# A nanobody against an HPr family phosphocarrier protein

A surface that mixes hydrocarbon with charge poses a chemical problem: a binder must cover the nonpolar side chains without stripping water from charged groups that it cannot pair. The target here, an HPr family phosphocarrier protein from Lentisphaerota, offers such a surface across its helices and adjoining loops. All structures and binding outcomes below are computed predictions, not measurements.

Target sequence: MASKTVTIQNPHGIHVRPAMLIVKATQGYSGTITVCRPGETEINLNSALALMALALRLGDTVTVCVNGPDEKQKCNEISELIASKFDFPDT

Starting nanobody: QVQLQESGGGLVQAGGSLRLSCAASGRSFSFYNMGWFRQAPGKEREFVATISSSGSSTYYTDSVKGRFTISRDNAKNTVYLQMNSLKPDDTAVYYCAALVAGGDISRSPEDAVYWGQGTQVTVSS

Modelled complex:
């Protein structure tokens, strides 16, 4: 199992579009990927609704846990994506 | 964070060729599918080509098939678009995009996490 804690950097937090992108990035992985707020119960990162229910906002921390093939690399990739600034101007 | 910078645009005669490059900064380039999109004045940004994160699969919009070739070099963090047999209808700003890789390869701009600034391609008759 690999884990990493990251801080949300997206100005509007993890709203519907970032949540859908994050969940899409987990598709096809044969292991398990979970997230939780510190000290809270993990949720499986296969549902955008479950991810949105965490109500993650700019500056919140979340822990990503991965169990499966290449779990350290996968954990780093998913953690970096979750901490992305998704809300860019089109131009 | 990944930053994208396009280059290689310009003015070219119909029937000519251009090669666009998109340099990516950051560690996770090979995590993303990469794509080229274009936007002509007064039109929506449209899909041109995508390449899978490994480079093993490519997809093209119908109007560019056989004329454009997308490729990537993961060691150099660069994606390319070779554009041959250019037509005036190819005139647009061309954007590089990093797209979430998962499930089927994306052709939608909504799957883009990072965008470049764009490079102008103008094809004169």
């Amino acid at each position: 199992m690999a884990s990493k804690t990251v801080t949300i950097q997206n100005p509007h937090g993890i709203h519907v579009r970032p949540a859908m992108l994050i969940v899409k990035a987990t598709q096809g992985y044969s292991g398990t990927i979970t997230v939780c707020r510190p000290g809270e119960t993990e949720i499986n990162l296969n549902s955008a609704l479950a991810l949105m229910a965490l109500a993650l906002r700019l500056g919140d921390t979340v822990t990503v846990c991965v169990n499966g093939p290449d779990e350290k690399q996968k954990c780093n990739e998913i953690s970096e994506l979750i901490a992305s600034k998704f809300d860019f101007p089109d131009t | 964070q990944v930053q994208l910078q396009e280059s290689g645009g310009g003015l070219v005669q119909a029937g000519g060729s251009l090669r666009l490059s998109c340099a990516a900064s950051g560690r996770s380039f090979s995590f993303y599918n990469m794509g080229w999109f274009r936007q002509a004045p007064g039109k929506e940004r449209e899909f041109v080509a995508t390449i899978s994160s490994s480079g093993s699969s490519t997809y093209y919009t119908d109007s560019v098939k056989g004329r454009f070739t997308i490729s990537r070099d993961n060691a150099k963090n660069t994606v390319y678009l070779q554009m041959n047999s250019l037509k005036p209808d190819d005139t647009a700003v061309y954007y590089c995009a990093a797209l979430v890789a998962g499930g089927d390869i994306s052709r939608s701009p909504e799957d883009a996490v990072y965008w470049g600034q764009g490079t102008q391609v103008t094809v004169s008759s």

Numbering is sequential along each chain and follows no antibody scheme. In the starting model, the binder's CDR1 loop sets Phe31 against target Glu77 and Leu81, while Ser28 hydrogen-bonds to target Glu80. In CDR3, Val100 covers target Leu21, Lys24 and Ala25, and Val113 covers target Leu81 and Phe86. Binder Asp111 forms a salt bridge with target Lys24, and the backbone of binder Glu110 and Ala112 hydrogen-bonds to target Arg17.

Each step mutates the best design so far and is compared with it.

## The rim of the site

With p.Gly102Phe, the modelled interface deteriorates. The CDR3 glycine only grazes target Lys24 and Gln27, whereas the new ring rests on Lys24. That contact may not repay the loss of glycine's backbone freedom, and glycine stays.

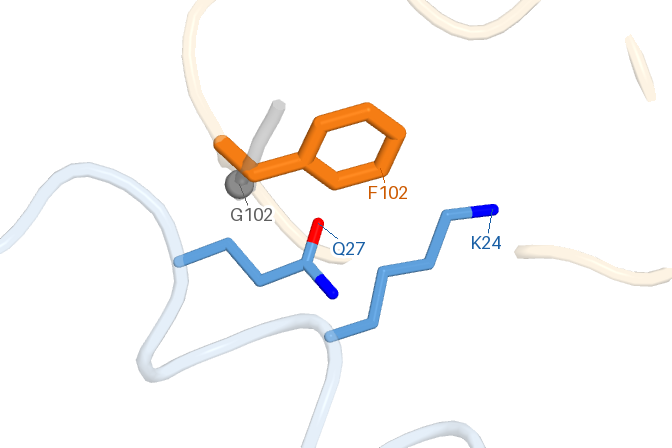
The p.Gly102Phe mutation near target Lys24 and Gln27, with the old side chain gray, the new one orange and target residues blue. Throughout, dashed lines are the polar contacts of just the one model drawn; the text goes by what most predictions agree on, which may be fewer bonds.

The CDR1 mutation p.Arg27Leu is predicted to bind better and is carried forward. Arginine has no lasting target contact, and leucine merely brushes target Glu80. However, Glu80 gains hydrogen bonds from the binder's Ser28 backbone and Tyr32, suggesting that leucine helps position the loop.

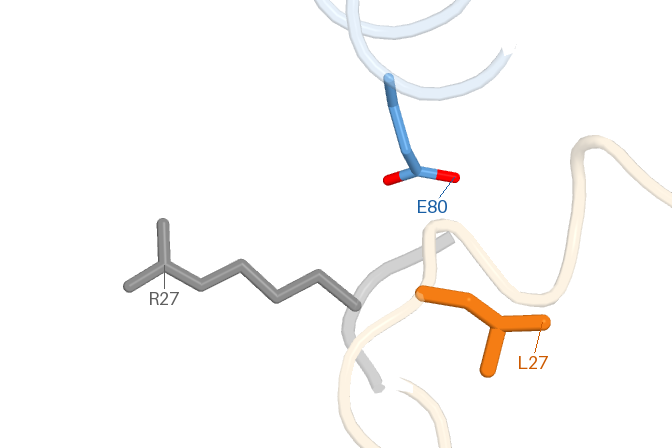
The p.Arg27Leu mutation beside target Glu80.

## CDR3 and the target's loop residues

The mutation p.Ala112Tyr is expected to hurt greatly and is discarded. Alanine's backbone hydrogen-bonds to target Arg17, but the tyrosine variant cannot be placed reliably on the target. The large ring may simply not fit.

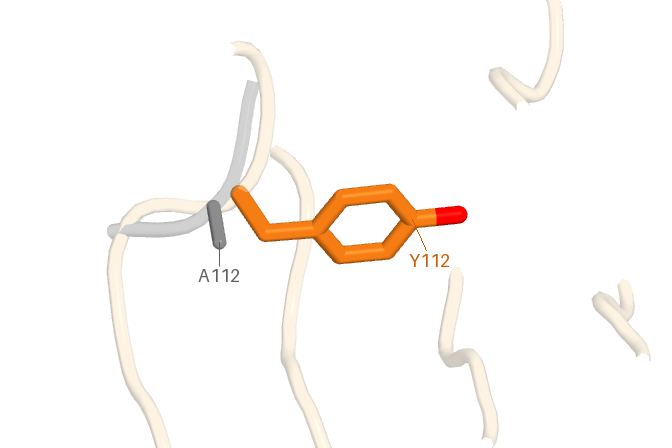
The p.Ala112Tyr mutation, with no target residue close enough to draw.

Next door, p.Val113His makes the modelled interface deteriorate sharply. Histidine retains valine's contacts with target Leu81 and Phe86 and adds hydrogen bonds to target Ser84 and the Lys85 backbone. Meanwhile, binder Phe31 leaves Leu81 and binder Tyr32 loses its bond to target Glu80. A polar ring seems ill suited to this nonpolar patch, so valine remains.

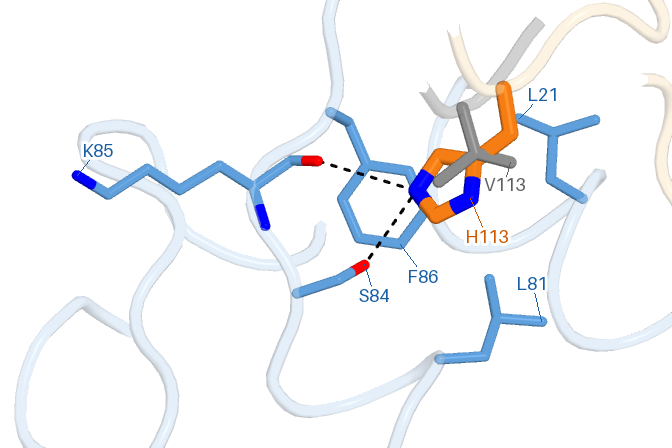
The p.Val113His mutation among target Leu21, Leu81, Ser84, Lys85 and Phe86.

Under p.Ser53Thr + p.Tyr114His, the modelled interface improves, and both mutations are kept. Position 53, in CDR2, makes no persistent contact with either side chain. Tyr114 lies against target Ser84, whereas histidine lightly touches Ser84, Lys85 and Asp87.

Binder Val113 and framework residue Trp115 now make backbone hydrogen bonds to target Asp87, while the backbone bonds to target Arg17 disappear. The exchange may explain the gain, though neither mutation is tested alone.

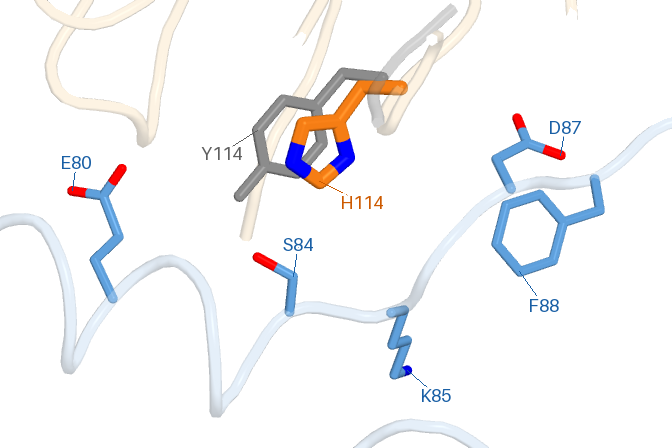
The p.Tyr114His mutation near target Glu80, Ser84, Lys85, Asp87 and Phe88.

## CDR1 against the helical face

The combination p.Phe31Thr + p.Gly103Asp is predicted to bind worse and is dropped. Threonine keeps phenylalanine's contact with target Glu77 but not with Leu81. In CDR3, aspartate settles against target Gln27, which glycine only skims. Either mutation could be responsible.

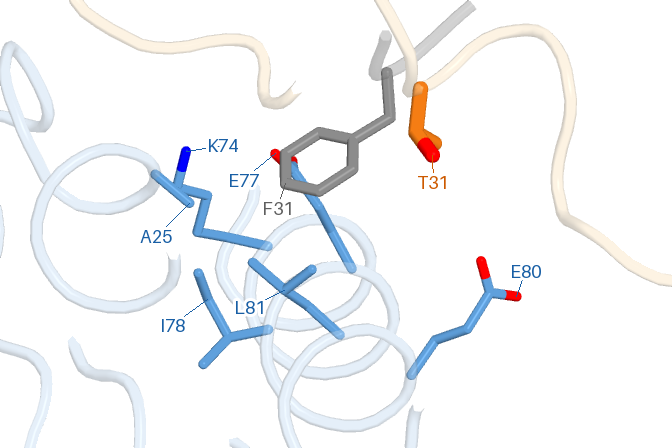
The p.Phe31Thr mutation near target Glu77, Ile78 and Leu81.

With p.Phe31Trp, the modelled interface deteriorates. The larger ring lies against target Asn76, Glu77 and Glu80 and no longer covers Leu81. It apparently trades a nonpolar partner for polar ones, and is not adopted.

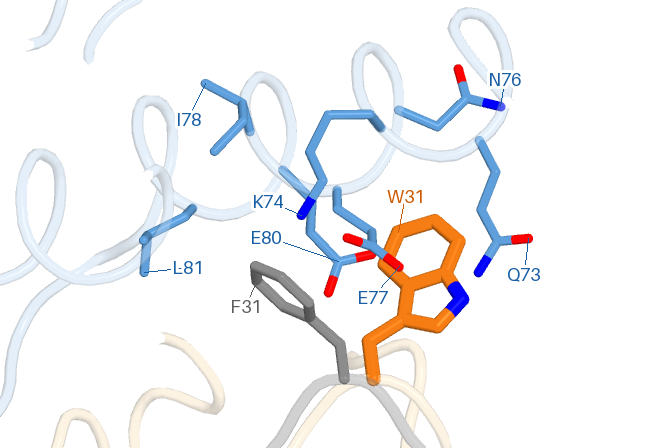
The p.Phe31Trp mutation near target Asn76, Glu77, Glu80 and Leu81.

The mutation p.Phe31Val is expected to hurt and is set aside. Valine touches target Glu77 but seems too short to reach Leu81. Target Lys24 also loses its salt bridge with binder Asp111, while gaining hydrogen bonds to the CDR3 backbone. Being nonpolar appears insufficient at position 31.

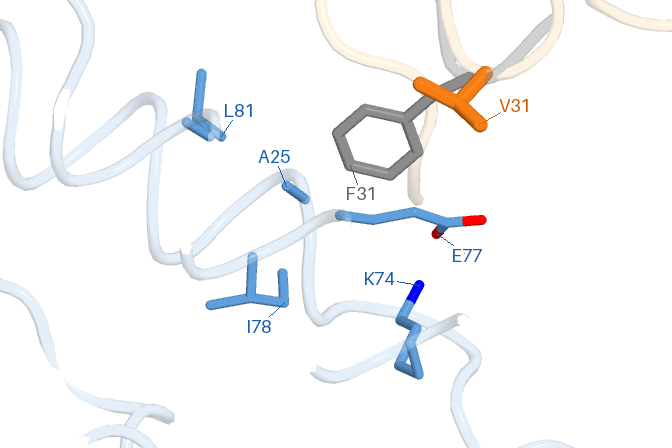
The p.Phe31Val mutation near target Glu77, Ile78 and Leu81.

## Side chains at the edges of the nonpolar patch

In CDR3, p.Ala112Arg is predicted to bind far worse, so alanine stays. Alanine now sits in light contact with target Leu21, Asp87 and Phe88, while the arginine variant has no dependable binding geometry. As with tyrosine, crowding is plausible, and the nearby positive charge of target Arg17 may add repulsion.

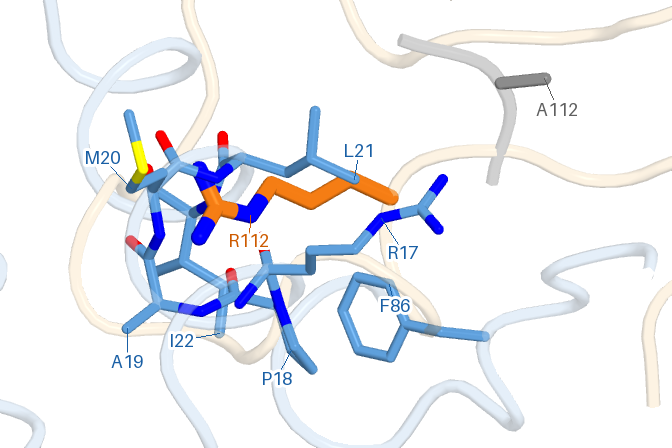
The p.Ala112Arg variant laid onto the earlier design's pose, near target Arg17, Leu21 and Phe86.

After p.Tyr32Met, the modelled interface deteriorates severely, and tyrosine is retained. The CDR1 tyrosine only grazes target Glu80, Leu81 and Ser84, and methionine holds no contact at all. Binder Ser28 loses its bonds to Glu80, and binder Phe31 comes off Leu81, suggesting that tyrosine braces its neighbours.

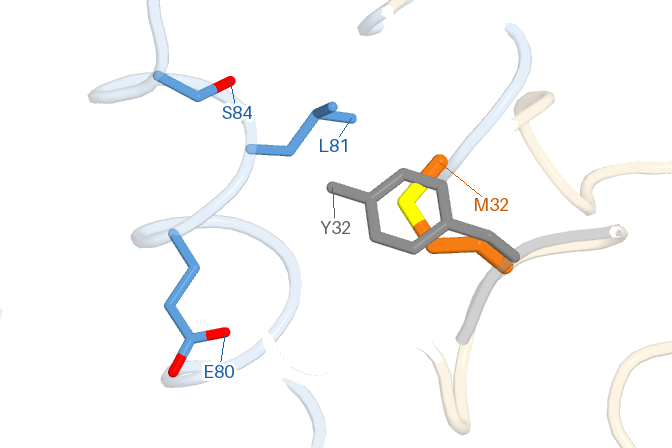
The p.Tyr32Met mutation near target Glu80, Leu81 and Ser84.

The pair p.Phe31Trp + p.Asp104Gly is expected to hurt and is not kept. This time tryptophan reaches target Ala25, Ile78 and Leu81 as well as Glu77, to which it hydrogen-bonds. In CDR3, glycine gives up aspartate's faint contact with target Lys24. The broader contact brings no net benefit, although the two effects cannot be separated.

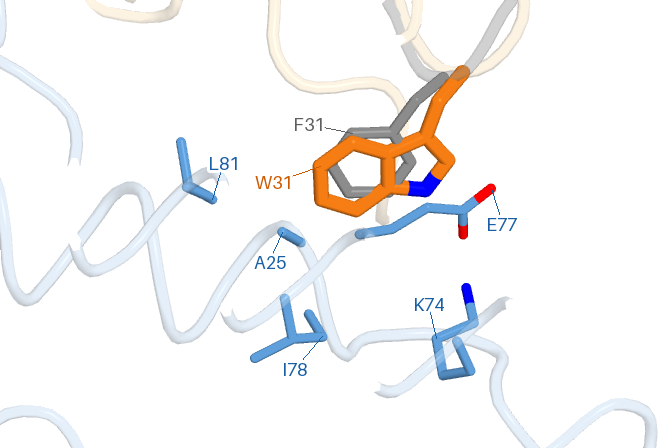
The p.Phe31Trp mutation among target Ala25, Glu77, Ile78 and Leu81.

With p.Ala112Ile, the modelled interface holds about level, and alanine stays. The backbone of binder residues 110 and 112 regains hydrogen bonds to target Arg17, while binder Val113 and Trp115 lose theirs to target Asp87. The two arrangements appear roughly equivalent.

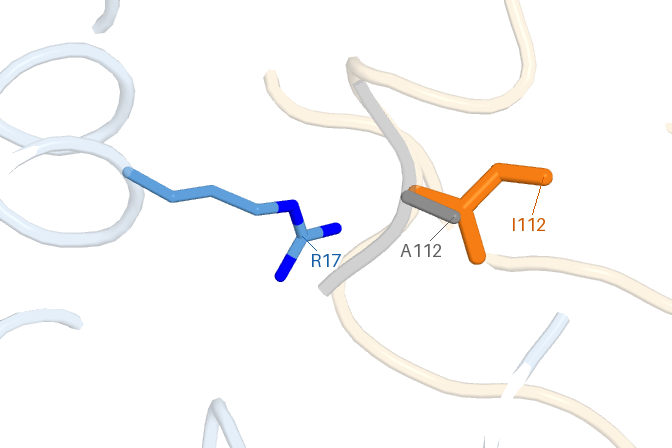
The p.Ala112Ile mutation beside target Arg17.

The p.Tyr32Ile variant is predicted to bind far worse and is discarded. Tyrosine's light contacts vanish, and binder Val113 gains contact with target Leu21. These small changes do not explain so large a loss, but neither aliphatic replacement substitutes for the phenol ring.

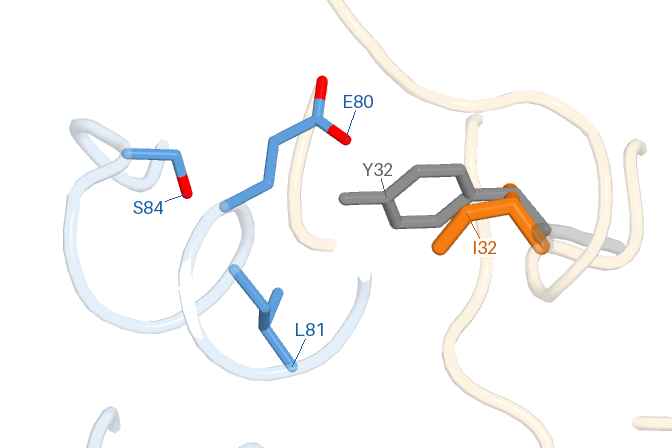
The p.Tyr32Ile mutation near target Glu80, Leu81 and Ser84.

The mutation p.Ala112Val is expected to make little difference and is not adopted. Like isoleucine, valine restores backbone bonds to target Arg17 at the expense of those to Asp87. This position seems to tolerate compact aliphatic side chains.

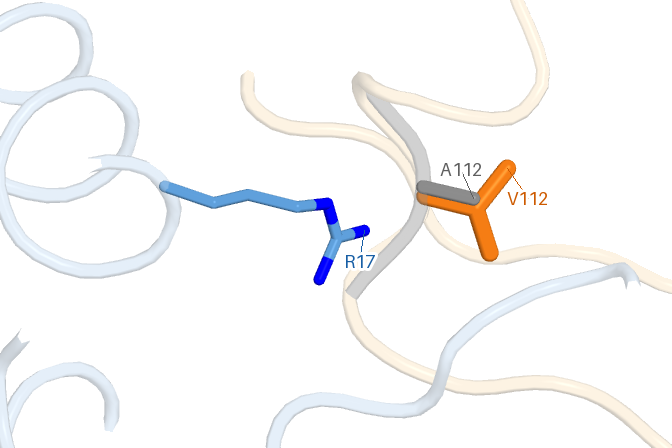
The p.Ala112Val mutation beside target Arg17.

## CDR1 around target Glu80

With p.Leu27Asp + p.Tyr32Gly, the modelled interface deteriorates greatly, and both are dropped. Neither new residue keeps its predecessor's light touch on the target. The binder's Ser28 backbone releases target Glu80, Phe31 leaves target Leu81, and Val100 leaves target Ala25. Removing the ring and adding an acid could both contribute.

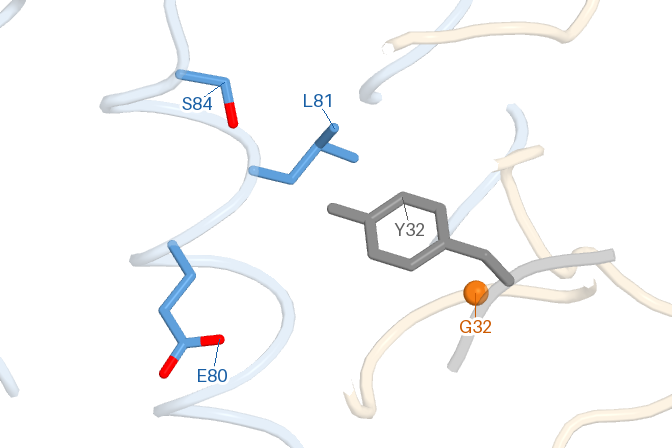
The p.Tyr32Gly mutation near target Glu80, Leu81 and Ser84.

The combination p.Ser28Asp + p.Phe31Met is predicted to bind far worse and is discarded. Aspartate keeps the backbone bond to target Glu80 but replaces serine's hydrogen-bonding hydroxyl with a negative charge, probably repelling the glutamate. Methionine contacts target Glu77 but misses Leu81. The share of each mutation is unknown.

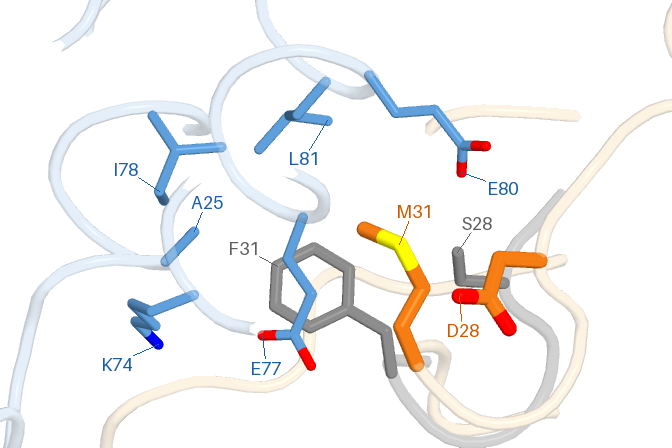
The p.Ser28Asp + p.Phe31Met mutations near target Glu77, Glu80 and Leu81.

The mutation p.Leu27Glu is expected to hurt, so leucine remains. Glutamate loses leucine's slight contact with target Glu80, the binder's Ser28 backbone bond to Glu80 breaks, and binder Phe31 leaves target Leu81. Since arginine also fares worse than leucine, this position may prefer an uncharged side chain.

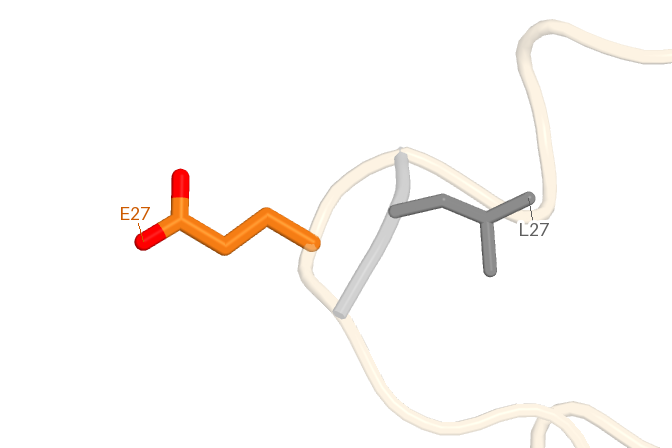
The p.Leu27Glu mutation, with the old binder laid onto the new pose and no target residue close enough to draw.

## CDR3 near target Arg17

With p.Pro109Arg, the modelled interface improves, and the mutation is kept. Proline and arginine alike only brush target Arg17, so the contacts do not explain the gain. Removing proline's backbone constraint is one possibility.

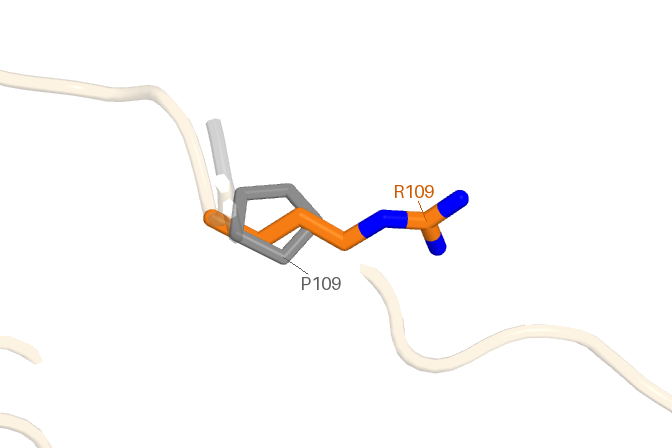
The p.Pro109Arg mutation, with no target residue close enough to draw.

## The assembled interface

The best design overall carries p.Arg27Leu + p.Ser53Thr + p.Pro109Arg + p.Tyr114His. It is predicted to bind far better than the starting nanobody, and its interface is modelled with confidence.

Final nanobody: QVQLQESGGGLVQAGGSLRLSCAASGLSFSFYNMGWFRQAPGKEREFVATISTSGSSTYYTDSVKGRFTISRDNAKNTVYLQMNSLKPDDTAVYYCAALVAGGDISRSREDAVHWGQGTQVTVSS

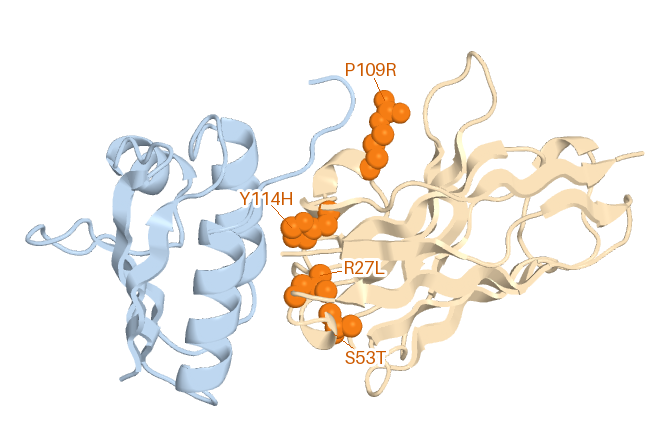
The final complex, with the target pale blue, the binder pale orange and side chains that differ from the start shown as orange spheres.

## What this target wants

The predictions favor a nonpolar core: binder Phe31 against target Glu77, Ile78 and Leu81, Val100 against target Leu21, Lys24 and Ala25, and Val113 against target Leu81 and Phe86. Around it, binder Ser28 donates hydrogen bonds to target Glu80, and binder Asp111 pairs with target Lys24. The backbone of binder Val113 and Trp115 holds target Asp87, with Trp115 also resting on Asp87 and Pro89 of the target.

In supporting binder positions, the predictions favor tyrosine at 32, leucine at 27 and a compact aliphatic residue at 112. Arginine at 109 and the pairing of Thr53 with His114 are also favored, for less certain reasons.

They disfavor replacing the ring at 31 or 32, acids in CDR1 near target Glu80, histidine at 113, phenylalanine at 102, and tyrosine or arginine at 112. In these models, extra contacts are no guarantee of a better interface, and residues that hardly touch the target can matter greatly.